How does a small protein hold on to a β-sheet that mixes greasy side chains with charged and polar ones? It has to cover the nonpolar surface without leaving the polar groups cut off from both water and a partner. That is the problem posed by this site on a bacterial catechol 2,3-dioxygenase, and the binder is an 83-residue miniprotein.

Target sequence: MKLNHLNLTVSDVQSTADFLVQYFGMQIKHTRGSGFAVLFDDSGFVLTLMKGKQVAYPDTFHIGFIQPNEEQVNQINQRLRDDGFDVDLPQRSHAWTFYVKAPGGFLVEVLH

Starting binder sequence: GLLTKREQIDRAVQFIEDNLESGKAEAEDFESKNFNVYVFVPVESALVFVFIENKKDGSQQVLTVPKTQVEEVRKGLERIILN

Computed backbone of the complex, before any changes:
Amino acid sequence: MKLNHLNLTVSDVQSTADFLVQYFGMQIKHTRGSGFAVLFDDSGFVLTLMKGKQVAYPDTFHIGFIQPNEEQVNQINQRLRDDGFDVDLPQRSHAWTFYVKAPGGFLVEVLH
Amino acid sequence: GLLTKREQIDRAVQFIEDNLESGKAEAEDFESKNFNVYVFVPVESALVFVFIENKKDGSQQVLTVPKTQVEEVRKGLERIILN
Repeated sequence: MKLNHLNLTVSDVQSTADFLVQYFGMQIKHTRGSGFAVLFDDSGFVLTLMKGKQVAYPDTFHIGFIQPNEEQVNQINQRLRDDGFDVDLPQRSHAWTFYVKAPGGFLVEVLH
Repeated sequence: GLLTKREQIDRAVQFIEDNLESGKAEAEDFESKNFNVYVFVPVESALVFVFIENKKDGSQQVLTVPKTQVEEVRKGLERIILN
């Protein structure tokens, strides 16, 4: 049995989708207006995005992208910082990891 | 023109059935008085995606169903739209 899809309600569908494409290599497979999008990852995992007005996530809610090595974590971190995102440097804890808030309101963990 | 609820359901399901083995991704909107239904049938996935918006209260649902189980889309739409 595999978890094969997730639906998230986000504050802005297009900006969230563009963020996931630009930094995490997801693919936008389809969009309908400003309210709905379908994205795939490299393995065929499906993320659907729906627009909501009052989007709030628990502080511990996140999705994650495991990187093949620590250098890829560092490279994504640097790109996000260069592009003006408010992210801390990666730190050693359960992994080499950092968190970034996506435009849609949820956290994304980038780790190895 | 607006569809009746039954027409909306029937046409959405028929659109999926007509496009299960299409060589390209197909999508269509089906509108009734109180519901928007948007169907997306991808090429590269075994799944069909149906987005439903209730225009009266703004609530939204997504049905994600295997292409082999299109009748589950009909049942889902009936539950959402006719209930």

All structures here are computed, and every effect on binding is a prediction from the modelled interface, not a measurement.

The target's F36, V38, F40, V46 and M50 supply the nonpolar surface, while its K29, H30 and R32 offer charge and hydrogen bonding. The binder meets them with four strands and a loop. Each design is compared with the parent, the best design so far, which at first is the starting binder. Both chains have an F40, so watch which one is meant.

Once Y38M/S45L is made, the binder is predicted to grip the target more loosely than the parent does. In the parent, Y38 on strand 2 hydrogen-bonds to target H30 and lies against target R32, while the loop residue S45 rests on target F40. Methionine lacks tyrosine's ring and hydroxyl, and leucine is bulkier than serine. Either could matter, but the design cannot be placed reliably on the target, so its new contacts are unknown.

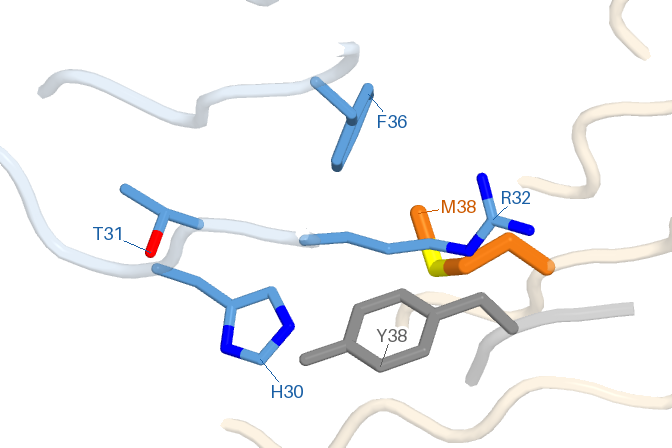
Y38M is shown beside target H30, R32 and F36, with the old side chain in gray, the new one in orange and target residues in blue. Throughout, dashed lines are the polar contacts of just the one model drawn; the text counts only contacts that most of the models share.

The computed binding call for D29N/Y38L is a loss. The parent's D29, on strand 1, forms a salt bridge with target R32. Asparagine keeps the shape but drops the charge, and a leucine side chain at binder position 38 cannot hydrogen-bond to target H30. No dependable complex emerges, so poorer pairing with these polar residues is only an inference.

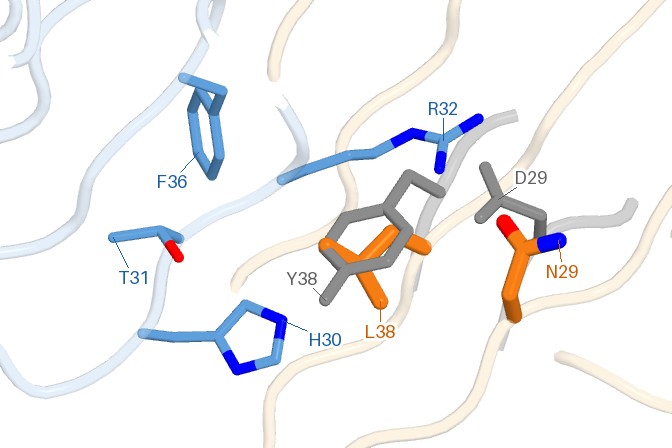
D29N and Y38L are shown with target H30, R32 and F36.

Predicted affinity for D29L/E44D shows a steep decline from the parent, and the binding geometry is uncertain. Leucine cannot keep the salt bridge to target R32. The parent's loop residue E44 pairs with target K29 and leans on target F40, and aspartate offers the same charge on a shorter arm. D29L is the more drastic change chemically, though the two are not separated here.

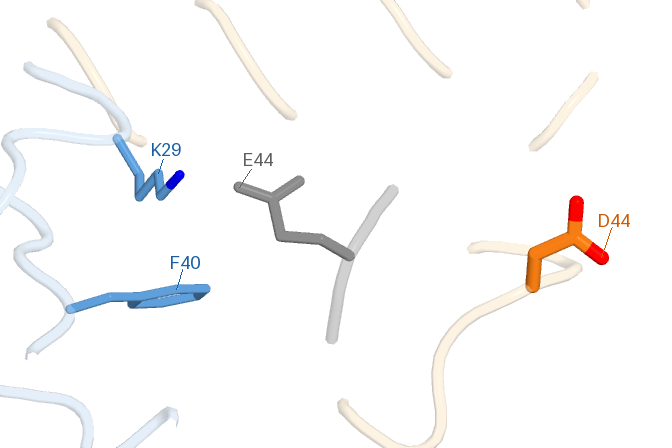
E44D is shown near target K29 and F40, with the design laid onto the parent's pose.

With E44W/S45W, modelled binding weakens. Both loop positions touch target F40 in the parent, and aromatic rings might seem natural partners for it. But tryptophan cannot form the salt bridge to target K29, and adjacent indoles may crowd the loop. The design has no trustworthy placement against which to check either idea.

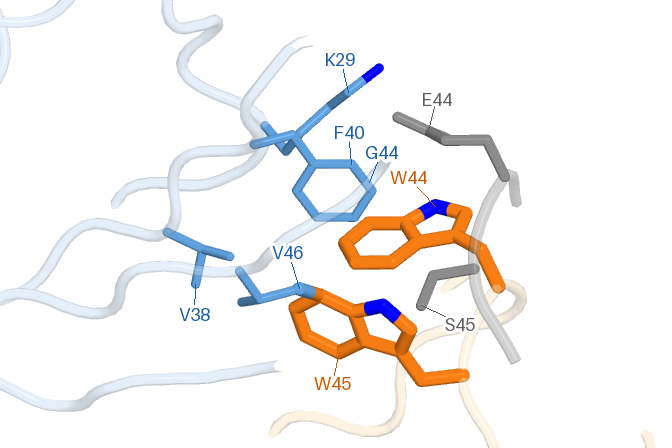
E44W and S45W are shown with target K29, V38, F40 and V46.

Once S45T/L47A/F51V/E53M is made, the expected grip is far looser than the parent's, with no well-defined complex. The parent's F51, on strand 3, covers target F36 and M50, and valine has much less reach. Binder S45 meets target F40, L47 only grazes target V46, and E53 has no lasting partner. Losing the ring is a plausible cause, but four simultaneous changes leave that open.

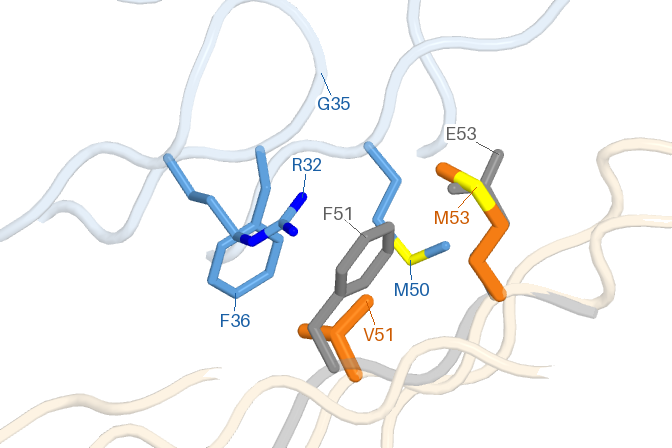
F51V and E53M are shown with target R32, G35, F36 and M50.

The computed call for Y38Q/F40L/L47A/F49E is a large loss. In the parent, F40 lies over target H30 and V38, and F49 over target V38, V46 and T48. This design removes both rings along with that of Y38, trims L47, and aims a carboxylate at a largely nonpolar patch. Stripping water from an unpaired charge is costly, which may help explain why it finds no convincing fit.

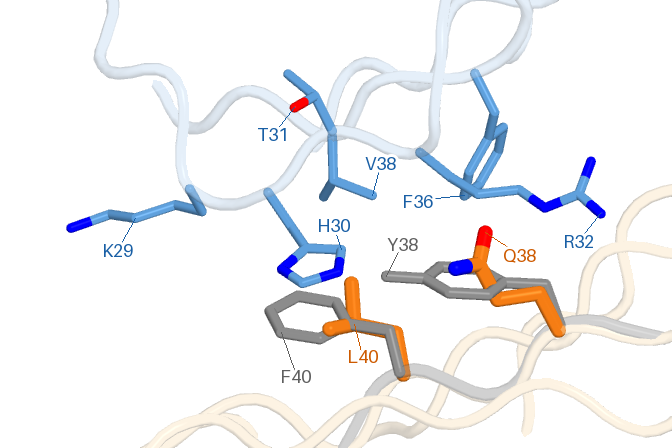
Y38Q and F40L are shown near target K29, H30, R32 and V38, with the design laid onto the parent's pose.

For F49R/Q60Y, predicted affinity falls far below the parent's. Arginine brings a positive charge to where F49 meets target V38 and V46, while tyrosine replaces a strand 4 glutamine that touches target M50. The new contacts cannot be read with confidence. Still, designs with either charge at binder position 49 fare badly, suggesting that this patch prefers hydrocarbon.

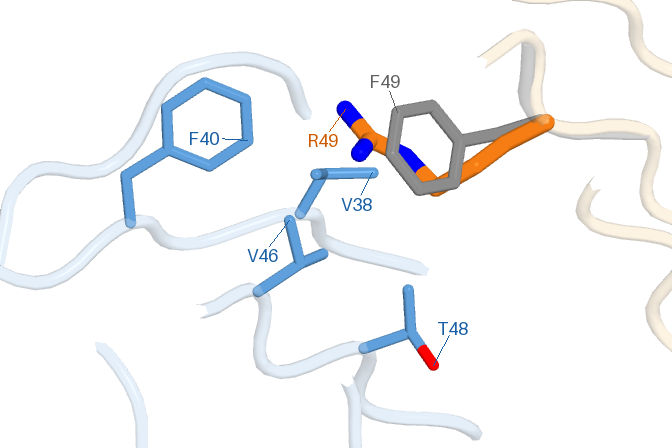
F49R is shown near target V38, F40, V46 and T48, with the design laid onto the parent's pose.

With F51W/Q60S, predicted binding improves. Binder W51 keeps the phenylalanine's contacts with target F36 and M50 and extends to target R32 and G35. Glycine has no side chain, so it can leave room for a broad ring to settle near the backbone. Binder S60 still touches target M50, as the glutamine does. The indole's wider footprint is the likelier explanation, though it is not tested alone. Both changes pass into the new parent.

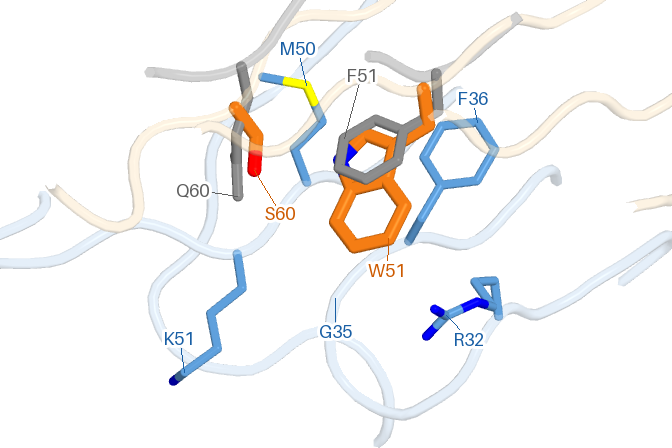
F51W and Q60S are shown with target R32, G35, F36 and M50.

Once F40M/W51F is made, the binder is expected to hold far more loosely than the parent, and its position on the target becomes unclear. The design gives up the indole that reaches target R32 and G35, and puts a flexible chain in place of the ring over target H30 and V38. Since the starting binder docks with F51, losing binder F40 probably contributes.

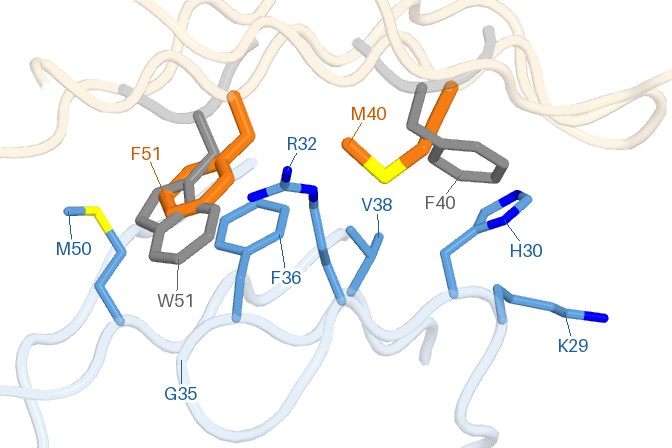
F40M and W51F are shown with target H30, R32, G35, F36, V38 and M50.

The modelled binding call for S45V/T64G is a loss. Binder V45 keeps the contact with target F40 and adds target V46, but G64 gives up the threonine's hold on target H5. Other contacts shift too: binder L47 picks up target H5, for example, while F49 leaves target V38 and S60 leaves target M50. Glycine may also loosen strand 4. An added nonpolar contact does not guarantee a better interface.

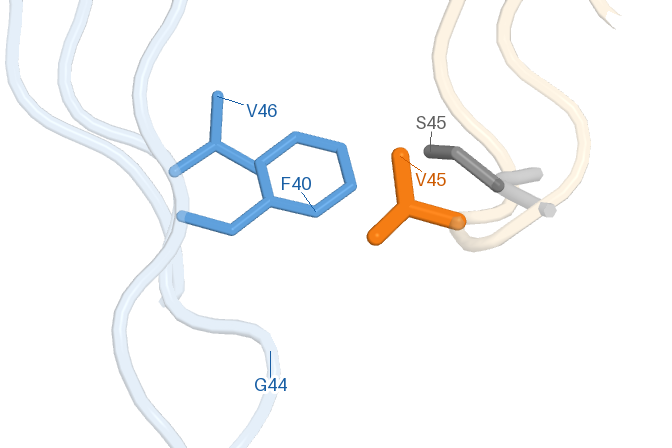
S45V is shown with target F40, G44 and V46.

Computed affinity for L47Q/F49L declines from the parent's. Where binder F49 sits against target F36, V38, V46 and T48, L49 only skims the last three. Binder position 47 trades a faint contact with target V46 for an equally faint one with target N4. A smaller side chain beside a newly polar one may leave this greasy patch poorly covered.

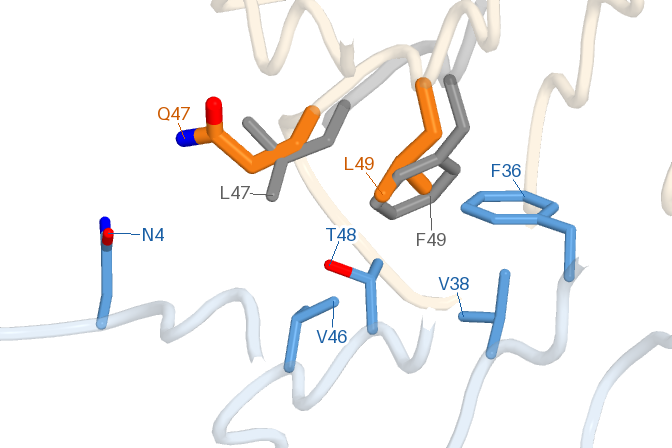
L47Q and F49L are shown with target N4, F36, V38, V46 and T48.

With W51Q/V62T, predicted binding weakens sharply, and no reliable arrangement is found. The parent's W51 and V62 both contact target F36 and M50, with V62 also reaching target N7. Glutamine lacks the indole's flat face, and threonine swaps one of valine's methyl groups for a hydroxyl. Both plausibly make poorer partners for this nonpolar surface.

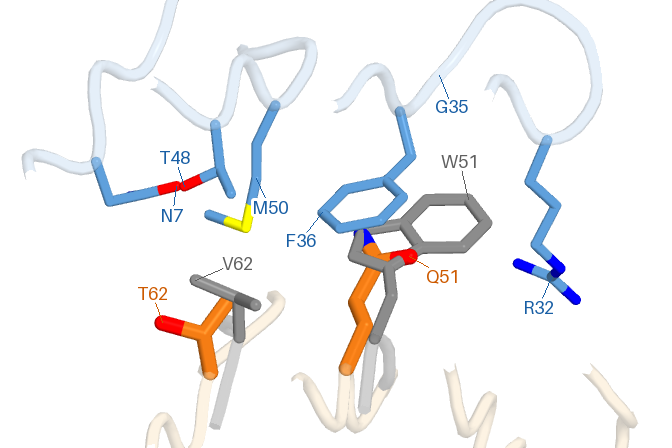
W51Q and V62T are shown with target N7, R32, G35, F36 and M50.

Once Y38S/Q61A is made, the binder is predicted to grip more tightly than the parent does. Binder S38 stays against target R32 but loses the hydrogen bond to target H30, and position 61 hardly meets target M50 before or after. Meanwhile binder D29 gains close contact with target R32, and binder F40 with target K29. Removing the bulky tyrosine may let its neighbours settle, though the contacts do not fully explain the gain. Both changes are carried forward.

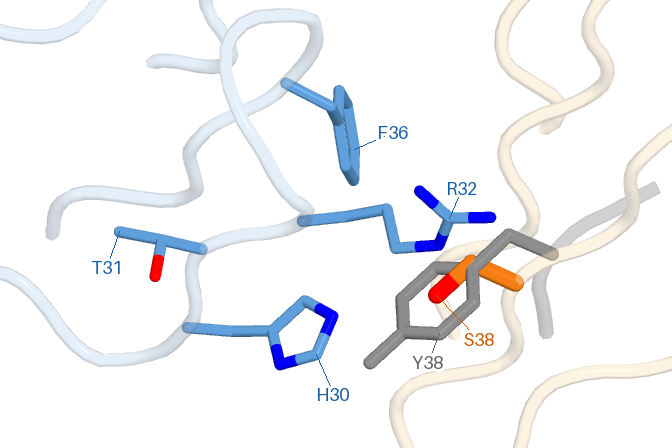
Y38S is shown with target H30, R32 and F36.

The computed call for A46K/W51F is a loss. Binder position 46 makes no sustained contact as either residue, and F51 touches the same target R32, G35 and F36 as the parent's W51. Farther away, a backbone hydrogen bond between binder D57 and target K53 disappears. The smaller ring may cover its partners less fully, but an indirect effect of the lysine cannot be excluded.

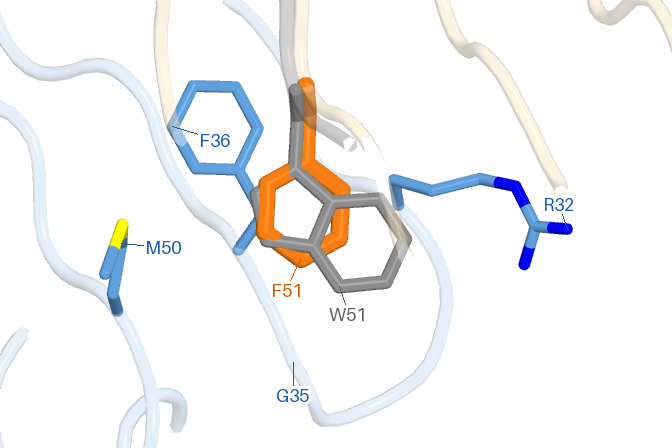
W51F is shown with target R32, G35, F36 and M50.

Expected affinity for F40S/E44D/W51S/A61F drops far below the parent's, leaving the complex unresolved. Serines replace both the ring over target K29, H30 and V38 and the ring over target R32, G35 and F36. Losing so much aromatic surface probably matters more than shortening the loop's acid or enlarging the binder's peripheral position 61.

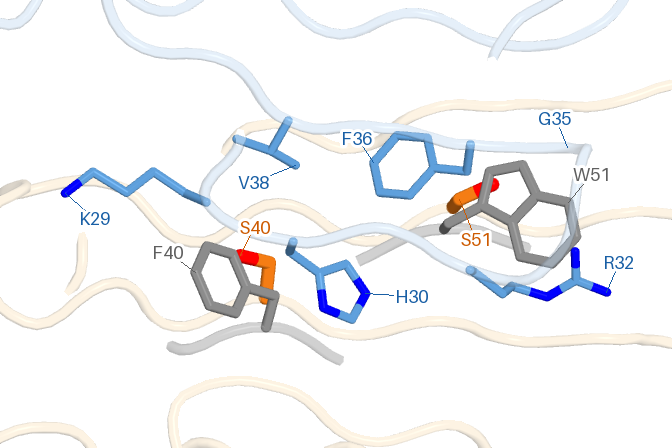
F40S and W51S are shown with target K29, H30, R32, G35, F36 and V38.

With A27Q/E44V, modelled binding weakens. Binder Q27 forms a hydrogen bond to target H30, which the alanine only brushes. Binder V44 still meets target F40 but cannot keep the salt bridge to target K29. The new hydrogen bond apparently does not make up for the lost charge pair.

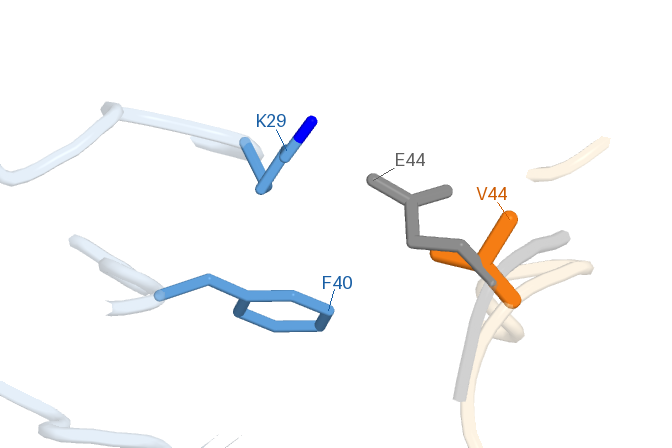
E44V is shown with target K29 and F40.

Once S38N/E44D/L47M/F49L is made, the predicted grip is far tighter than the parent's. Binder N38 restores a hydrogen bond to target H30 without tyrosine's bulk and stays against target R32. D44 preserves the salt bridge to target K29, and M47 lightly touches target H5. L49 rests on target V38 and T48, and binder V62 now reaches T48 too. All four changes enter the new parent, and none can take sole credit. Notice that E44D and F49L also appear in designs that rank below their parents: a change has to be judged with the company it keeps.

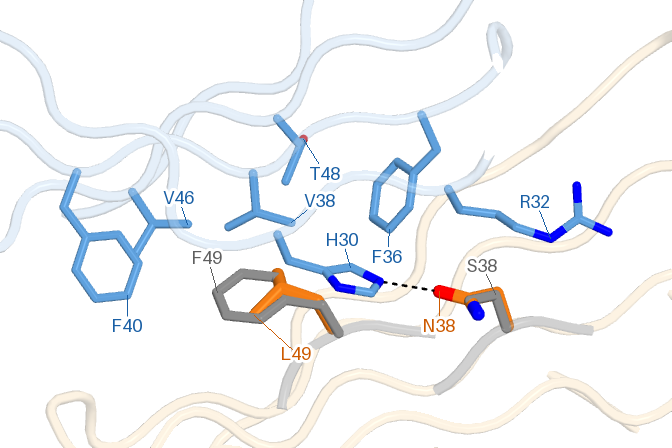
S38N and F49L are shown with target H30, R32, V38, V46 and T48.

The computed binding call for N38M/V62M is a large loss. Methionine removes the amide that bonds to target H30. At binder position 62, a long, flexible chain replaces a compact, strand-favoring valine nestled among target N7, F36, T48 and M50. Lost polar pairing and crowding are both plausible, but the modelled placement is too uncertain to distinguish them.

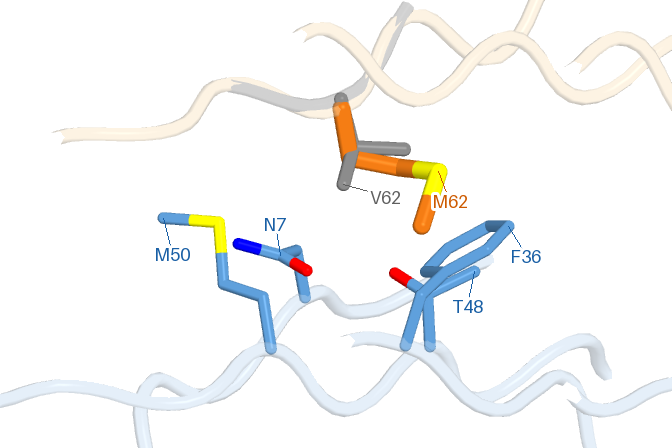
V62M is shown near target N7, F36, T48 and M50, with the design laid onto the parent's pose.

The best design overall is the one produced by S38N/E44D/L47M/F49L. It differs from the start by Y38N/E44D/L47M/F49L/F51W/Q60S/Q61A, ranks far above it in predicted binding, and has a confidently modelled interface.

Final binder sequence: GLLTKREQIDRAVQFIEDNLESGKAEAEDFESKNFNVNVFVPVDSAMVLVWIENKKDGSSAVLTVPKTQVEEVRKGLERIILN

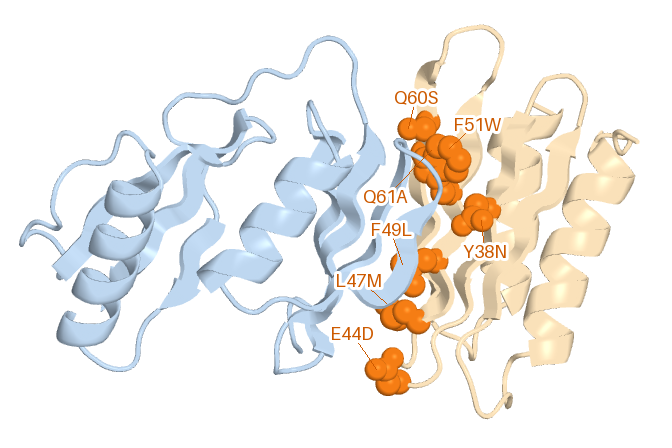
The whole final complex is shown with the target in pale blue, the binder in pale orange and the side chains that differ from the start as orange spheres.

For this target, the predictions favor a nonpolar center with well-matched polar partners around it, although every position is judged from combined changes. At the center, they favor tryptophan at binder position 51 over target R32, G35 and F36, phenylalanine at 40 over target K29, H30 and V38, and a compact valine at 62 against target F36 and M50. Binder position 49 calls for a hydrophobic side chain on target V38 and T48, either phenylalanine or, in suitable company, leucine.

Around that center, they favor acids at binder positions 29 and 44 to pair with target R32 and K29, and a small polar residue at 38, preferably an asparagine that reaches target H30. Binder S45 and T64 round out the interface at target F40 and H5. The designs predicted to fare worse suggest what to avoid: a charge at binder position 49, smaller side chains at 40 or 51, methionine or leucine at 38, extra bulk at 45, and the loss of either salt bridge.